The binder covers a patch of β-strands and an adjoining short loop on its target, a KTSC domain-containing protein from Xanthomonadaceae. It is an antibody Fv whose CDR-H3 runs alongside one strand, backbone to backbone, with CDR-H2 and CDR-L3 close by.

Target: MAWKKVESYSFGYRHSDKKFWVYYTLENTNTTTQLFVTPTQFTALAQLFTSSQSVNYETTGGYFSTGAHTLA

Starting design: VH: EVQLVESGGGLVQPGGSLRLSCAASGFTFRFSPAHWVRQAPGKGLEWVASIFSLLGSTSYADSVKGRFTISADTSKNTAYLQMNSLRAEDTAVYYCARTLIPFGSDEETRFPYYSDYWGQGTLVTVSS VL: DIQMTQSPSSLSASVGDRVTITCRASQSIDDFLAWYQQKPGKAPKLLIYSASTLQSGVPSRFSGSRSGTDFTLTISSLQPEDFATYYCQQVYSKVSTFGQGTKVEIK

The two are predicted to dock like this:
Amino acid sequence: MAWKKVESYSFGYRHSDKKFWVYYTLENTNTTTQLFVTPTQFTALAQLFTSSQSVNYETTGGYFSTGAHTLA
Amino acid sequence: EVQLVESGGGLVQPGGSLRLSCAASGFTFRFSPAHWVRQAPGKGLEWVASIFSLLGSTSYADSVKGRFTISADTSKNTAYLQMNSLRAEDTAVYYCARTLIPFGSDEETRFPYYSDYWGQGTLVTVSS
Amino acid sequence: DIQMTQSPSSLSASVGDRVTITCRASQSIDDFLAWYQQKPGKAPKLLIYSASTLQSGVPSRFSGSRSGTDFTLTISSLQPEDFATYYCQQVYSKVSTFGQGTKVEIK
Repeated sequence: MAWKKVESYSFGYRHSDKKFWVYYTLENTNTTTQLFVTPTQFTALAQLFTSSQSVNYETTGGYFSTGAHTLA
Repeated sequence: EVQLVESGGGLVQPGGSLRLSCAASGFTFRFSPAHWVRQAPGKGLEWVASIFSLLGSTSYADSVKGRFTISADTSKNTAYLQMNSLRAEDTAVYYCARTLIPFGSDEETRFPYYSDYWGQGTLVTVSS
Repeated sequence: DIQMTQSPSSLSASVGDRVTITCRASQSIDDFLAWYQQKPGKAPKLLIYSASTLQSGVPSRFSGSRSGTDFTLTISSLQPEDFATYYCQQVYSKVSTFGQGTKVEIK
């Protein structure tokens, strides 16, 4: 099993300890994953997730990747 | 302290509708999936529906798909089950349950949707 | 949907007995399985999650194990408060399912 569609996500920041994270779910699962990230990763991932209609996750290597974009 | 209080059960005729509520305290449904699980008299447990409001995800058992709708109002910290086109086989005690998603300590943590707290249930009887 | 076949459907046992309850999944569910205890007129209570992890506050006489798609709940020395019905639940797939239940009765 290599690629699963990211079905949902939510980014968060907790001021008390300056922690940044993303919650995400993968298609056909009953599990939420919490991923802590650095501030730089937070910004990069937020841009990746919002720049595409679909984002996929490769479960073996741990890659987030957009689907194909068609430029106008 | 965690509490889940179901309400809205009662007697209804076949084909009727009913809306169940699950009011929560001690945690927020914004960060905790909510579940409805039912139990017909003298029978086992049957999962009905789940919602995770933060992520906008819902799921339904085949037996209720198209007839029941799960929702939540996080401002009222309440989950709902709208039941339409009710049938006699929908007669059951309906339990509300939740999954705790604690703040993880590792870089990556998975939280499968186990039901760690349950309300006491509300009885729905569908009969003519 | 993933079917959870629980056995036995009921059993009689005495205080102090070792009790074993089995659930079989119709396909691989990894360790995404929970065990619940339910007493008459009460809501279920989570005992074990992730196949073998005890929920906080659950006595150590309860244990869970997995061999492939076969899952086992064991009560090492049955106590009077353990007479109840037990259910397994898979949470691997988006559509969750329970076993049929096992009623543990006093002999």

Residues are numbered sequentially along each chain, and those of the binder are labelled heavy or light. All structures and outcomes here come from computer models, and none is measured. Each candidate is built on, and compared with, the baseline: the best design so far.

## Candidate 1

Heavy F52→R replaces a CDR-H2 ring that rests against target T32. Is the variant expected to lose or gain affinity?

Prediction: It loses a great deal. No reliable pose emerges, perhaps because a flexible, charged side chain fits poorly where the ring sat.

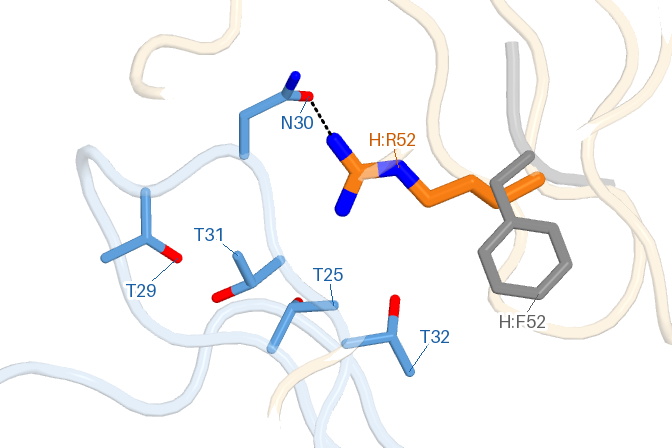
Heavy F52→R, with the old side chain in gray, the new one in orange, and target T25 and T29 to T32 in blue. Throughout, dashed lines are the polar contacts of just the one model drawn; the description keeps to bonds found in a majority of the models.

## Candidate 2

Light S96→N changes a CDR-L3 residue that grazes target N30. Which bin does it belong in: stronger binder, weaker binder or no change?

Prediction: Stronger binder, and this becomes the baseline. The asparagine also only grazes target N30, so the contacts do not explain the gain.

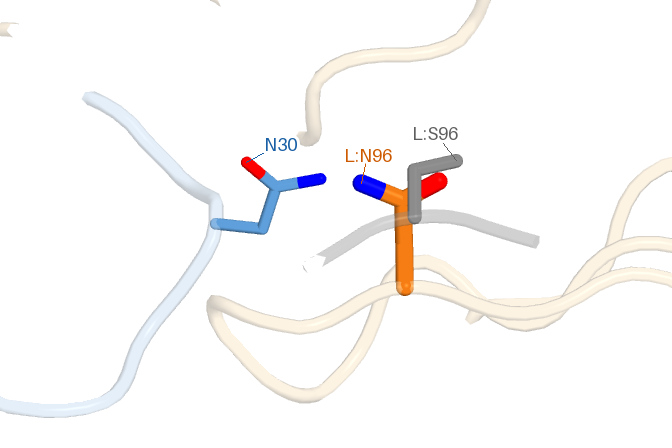
Light S96→N with target N30.

## Candidate 3

Heavy F103→Y alters a CDR-H3 ring lying against target R14, W21, Q34 and F36. With it come heavy S105→L, light F32→Y and light Y92→F, at positions that brush target F36, T31 and the N28 to N30 loop, respectively. How would you characterise the outcome?

Prediction: Greatly impaired binding. Neither new heavy residue keeps a steady contact, and heavy E108 loses its hydrogen bond to target Y24, although heavy L55 and F111 gain packing. The light positions remain marginal. The added hydroxyl at heavy 103 may suit the aromatic patch poorly, but its effect is not isolated.

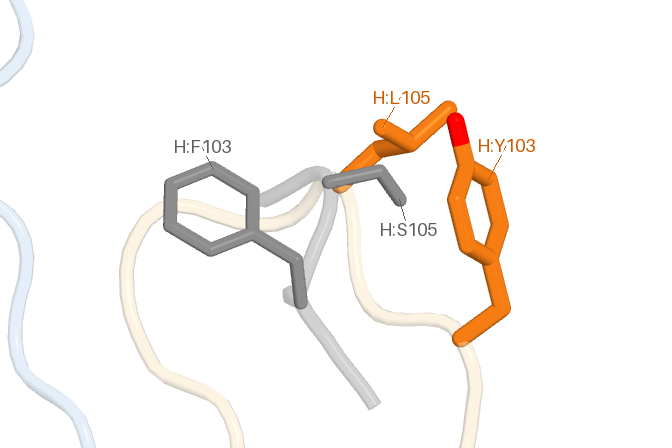
Heavy F103→Y and S105→L, with the old binder laid onto the new pose.

## Candidate 4

Heavy F52→W and Y113→S come with light F32→Y and S93→Q. Both heavy rings lean on target T32, and heavy Y113 also hydrogen-bonds to it and covers target N30 and T31. The light residues skim target N28 to T31. Do these mutations make a better binder?

Prediction: No, a worse one. Heavy S113 and light Q93 make new hydrogen bonds to target N30, but the tyrosine's packing is gone and heavy W52 hardly reaches the target. The added polar contacts probably cannot replace well-seated rings.

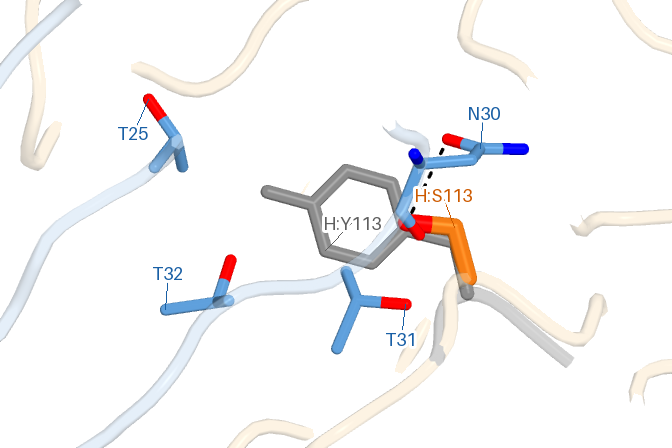
Heavy Y113→S with target T25, N30, T31 and T32.

## Candidate 5

Heavy R110→T and Y113→H change two CDR-H3 residues, the first resting on target T31 and the second on target N30 to T32. Does modelled affinity rise or fall?

Prediction: Neither, to any clear degree, so the baseline stays. Heavy T110 keeps its packing and adds a hydrogen bond to target T33. Heavy H113 lies against target N30 and T31 and hydrogen-bonds to N30 and T32, suggesting that another polar ring can do much of the tyrosine's job.

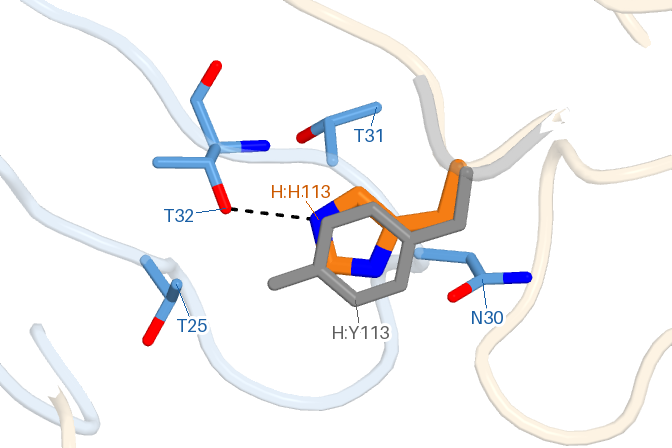
Heavy Y113→H with target T25, N30, T31 and T32.

## Candidate 6

Heavy F111→V falls where the CDR-H3 backbone pairs with that of target T32. Stronger binder, weaker binder or no change?

Prediction: A much weaker binder, which cannot be placed on the target with confidence. A backbone contact alone does not explain this, though valine's branching near the main chain may disturb the loop's shape.

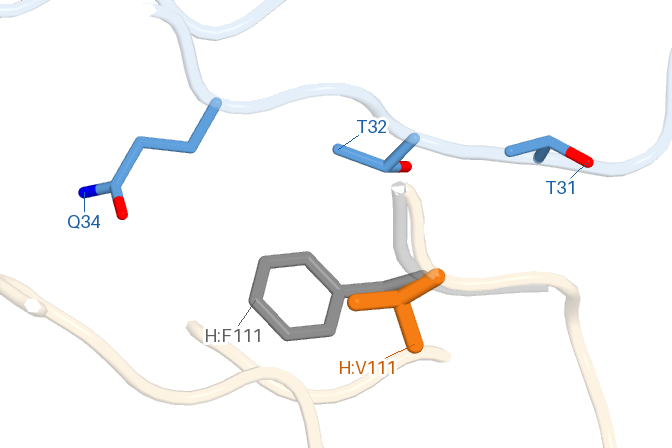
Heavy F111→V with target T31, T32 and Q34.

## Candidate 7

Heavy E107→S and T109→S shrink two CDR-H3 residues whose backbones pair with target F36 and Q34, respectively. What happens to binding?

Prediction: Improved binding, and both mutations join the baseline. The backbone bonds persist, while heavy E108 gives up its hydrogen bond to target Y24, which therefore seems dispensable. No new contact accounts for the gain; small side chains may let the strands pair more easily.

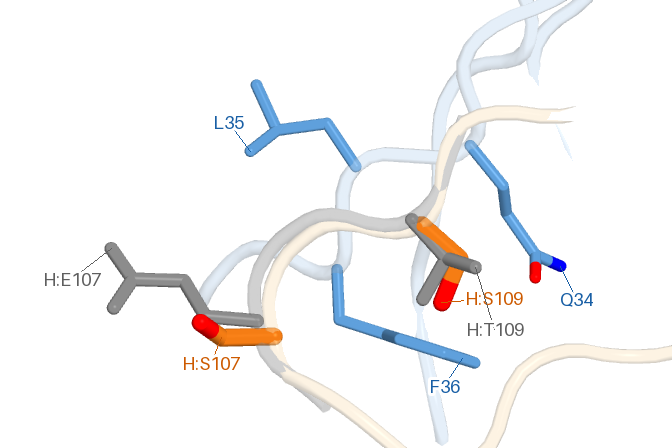
Heavy E107→S and T109→S with target Q34, L35 and F36.

## Candidate 8

Heavy P112→T removes a CDR-H3 proline that sits against target T31. Is the result a better binder?

Prediction: No, a worse one. The threonine only brushes target N30 and T31, packing shifts around heavy L55 and R110, and heavy Y113 loses its backbone bond to target N30. Proline's rigidity probably helps hold its neighbour in place.

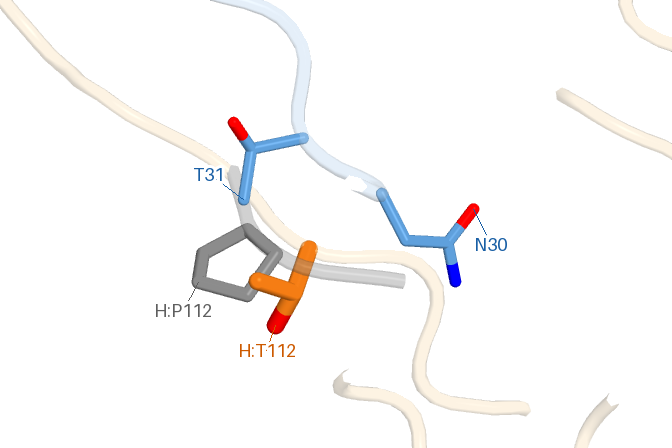
Heavy P112→T with target N30 and T31.

## Candidate 9

Heavy L100→Y, D106→G and S115→F in CDR-H3 accompany light V95→P in CDR-L3. Heavy D106 grazes target F36, and the others have no lasting contact. Would you expect a loss or a gain in affinity?

Prediction: A gain, and all four enter the baseline. The new residues touch the target no more than the old, and heavy P112 eases off target T31. However, the backbones of light V91 and S93 now hydrogen-bond to target N30, and light K94 settles against target T29. The new proline may shape CDR-L3 favorably, but the credit cannot be divided.

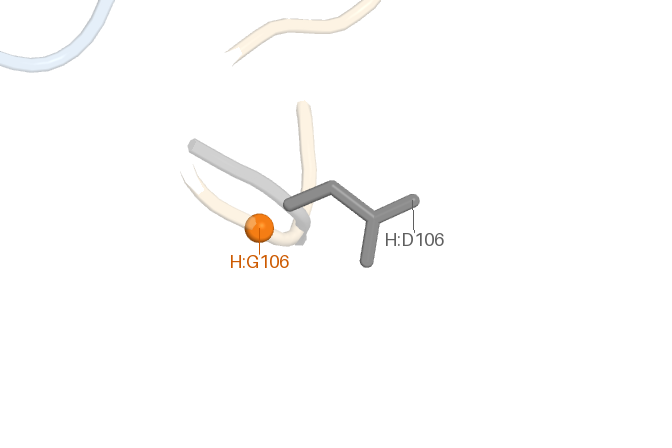
A close-up of heavy D106→G.

## Candidate 10

Heavy F111→N changes the backbone partner of target T32. It comes with heavy S57→T, heavy S105→A and light Y92→T, at positions that skim target S8, F36 and N28 to N30, respectively. Would you sort this as stronger, weaker or unchanged?

Prediction: Weaker. Heavy N111 keeps the pairing and adds a hydrogen bond to the backbone of target T32, heavy T57 meets target E7, and the other two remain peripheral. These contacts leave the loss unexplained, although the removed rings may have supported the binder's own loops.

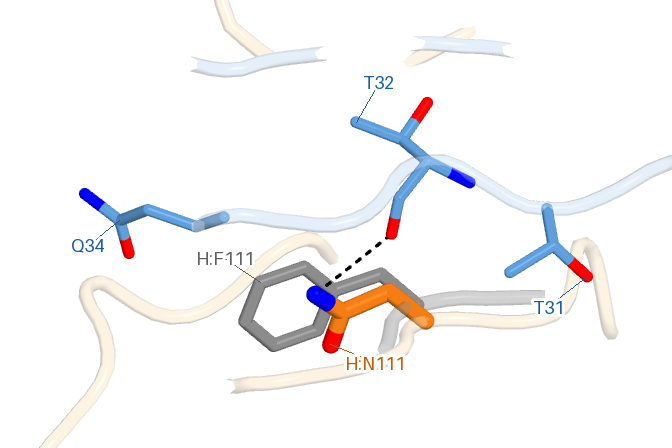
Heavy F111→N with target T31, T32 and Q34.

## Candidate 11

Light K94→S shortens a CDR-L3 residue that forms a salt bridge with target E7 and lies along target N28 and T29. How does binding respond?

Prediction: Impaired binding. Serine keeps the backbone bond and packing at target N28, but the contacts with target E7 and T29 disappear, as does the bond from light V91 to target N30. Lysine's charge and reach probably both matter.

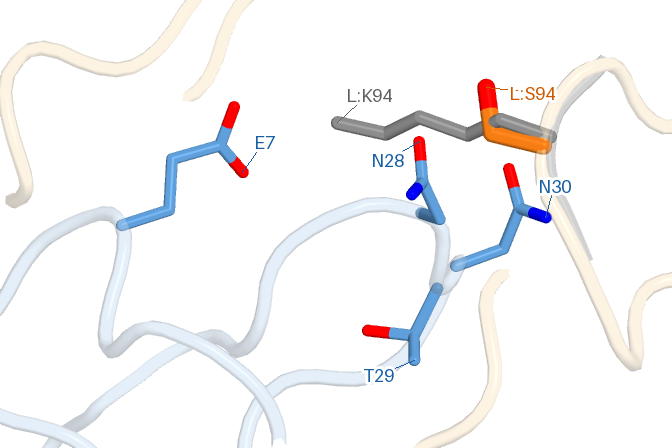
Light K94→S with target E7, N28, T29 and N30.

## Candidate 12

Heavy F103→L replaces the ring on target R14, W21 and F36, while heavy S107→E restores glutamate opposite the backbone of target F36. Does the pair improve the binder?

Prediction: No, it makes it worse. The backbone bond survives and heavy P112 regains target T31, but heavy L103 rests only on target R14. Lost aromatic packing is a likely cause, though undoing part of candidate 7 may contribute.

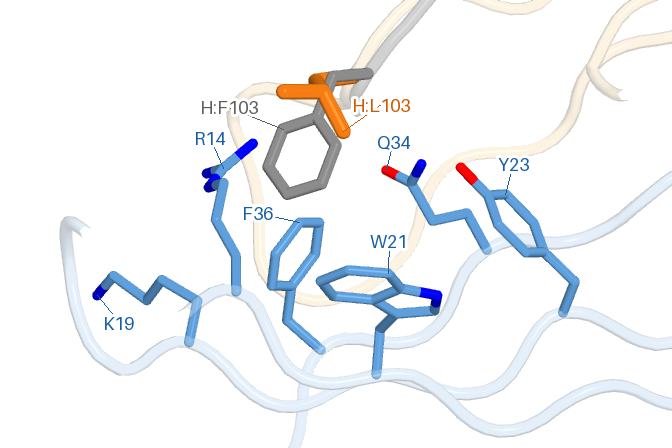
Heavy F103→L with target residues including R14, W21 and F36.

## Candidate 13

Heavy L55→K and F103→I change residues seated on target Y9, S10 and Y23 and on target R14, W21 and F36, respectively. Heavy P102→L and light Y92→Q alter glancing contacts with target Q34 and N28 to N30. Is modelled affinity lost or gained?

Prediction: Lost, by a wide margin. With no dependable pose, the cause is uncertain. Putting a charge on one aromatic patch while taking a ring off the other could plausibly upset both.

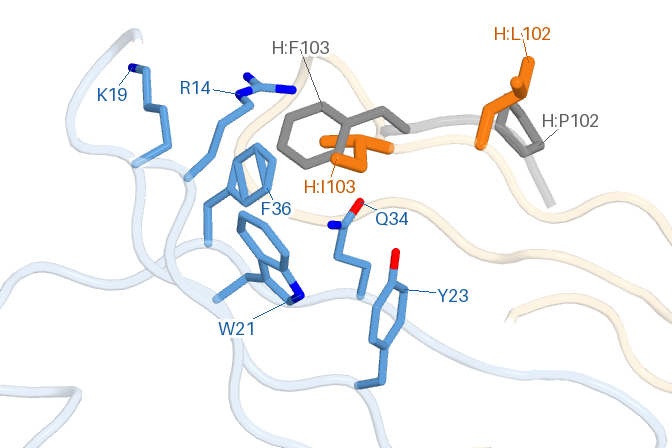
Heavy F103→I and P102→L with target residues including R14, W21, Q34 and F36.

## Candidate 14

Heavy P112→G replaces the proline, which now just brushes target N30 and T31. Light S93→T changes a residue whose backbone bonds to target N30. Which bin fits: stronger, weaker or no change?

Prediction: Much weaker. Both positions keep their contacts, and heavy R110 and light F32 gain contact with target T31, but light V91 loses its bond to target N30. These shifts hardly explain so large a drop. Glycine may loosen CDR-H3, in keeping with candidate 8, though the light mutation could share the blame.

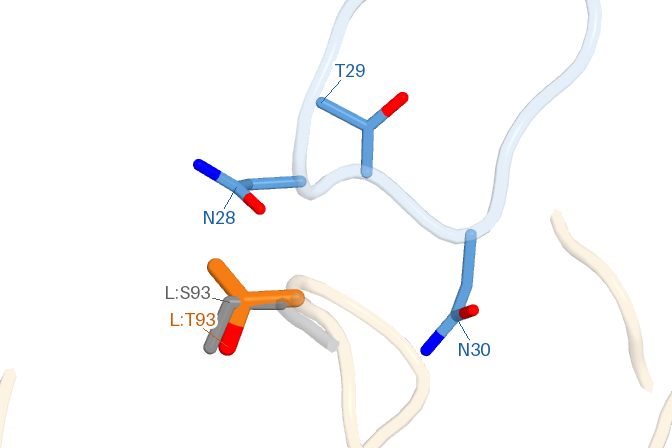
Light S93→T with target N28, T29 and N30.

## Candidate 15

Heavy L55→T, I101→W and E108→V come with light K94→E. Heavy L55 lies on target Y9, S10 and Y23, heavy I101 grazes target Y23 and T32, heavy E108 rests on target T33 and L35, and light K94 pairs with target E7. How would you describe the effect?

Prediction: Severely impaired binding, with no trustworthy pose. Light E94 would likely repel target E7, but any of the heavy mutations may add to the damage.

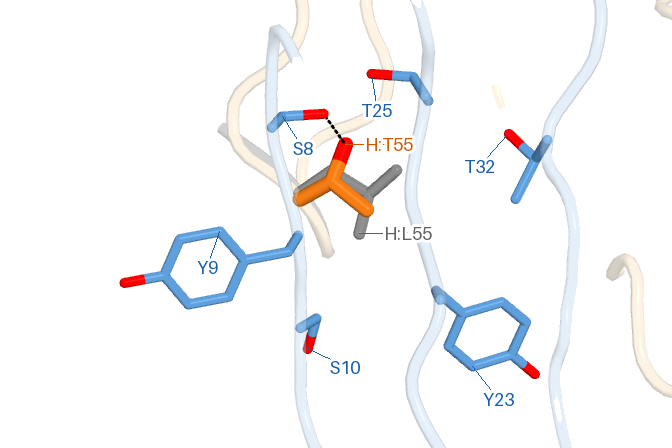
Heavy L55→T with target residues including Y9, S10 and Y23.

## What this target wants

The best design is candidate 9, predicted to bind far better than the start. It carries heavy L100→Y, D106→G, E107→S, T109→S and S115→F, with light V95→P and S96→N.

Final design: VH: EVQLVESGGGLVQPGGSLRLSCAASGFTFRFSPAHWVRQAPGKGLEWVASIFSLLGSTSYADSVKGRFTISADTSKNTAYLQMNSLRAEDTAVYYCARTYIPFGSGSESRFPYYFDYWGQGTLVTVSS VL: DIQMTQSPSSLSASVGDRVTITCRASQSIDDFLAWYQQKPGKAPKLLIYSASTLQSGVPSRFSGSRSGTDFTLTISSLQPEDFATYYCQQVYSKPNTFGQGTKVEIK

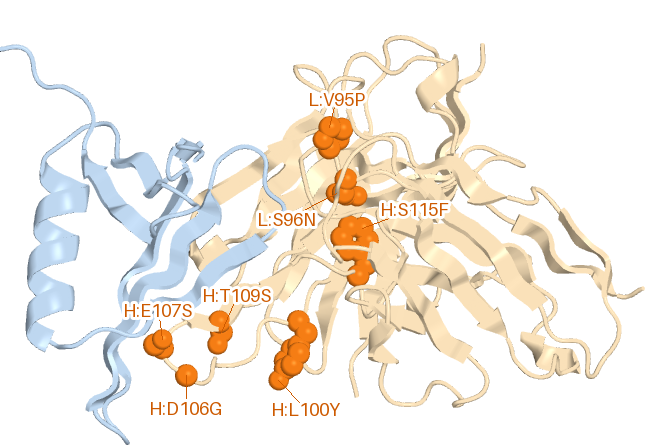
The final complex, with the target in pale blue, the binder in pale orange and the side chains that differ from the start as orange spheres.

The predictions favor a CDR-H3 that pairs its backbone with the target, through heavy 107, 109, 111 and 113 opposite target F36, Q34, T32 and N30. They prefer serines together at heavy 107 and 109, phenylalanine at 111, proline at 112 and a polar ring at 113.

Around this strand, they favor keeping hydrophobic side chains: heavy F103 on target R14, W21 and F36, heavy F52 on target T32, and heavy L55 on target Y9, S10 and Y23. In CDR-L3, they favor a long, positive side chain at light 94 facing target E7, and a backbone positioned to hydrogen-bond with target N30.

They argue against arginine at heavy 52, valine at heavy 111, and giving up heavy P112 or light K94. Replacing heavy L55 or F103 also looks unfavorable, although that evidence comes only from combined mutations.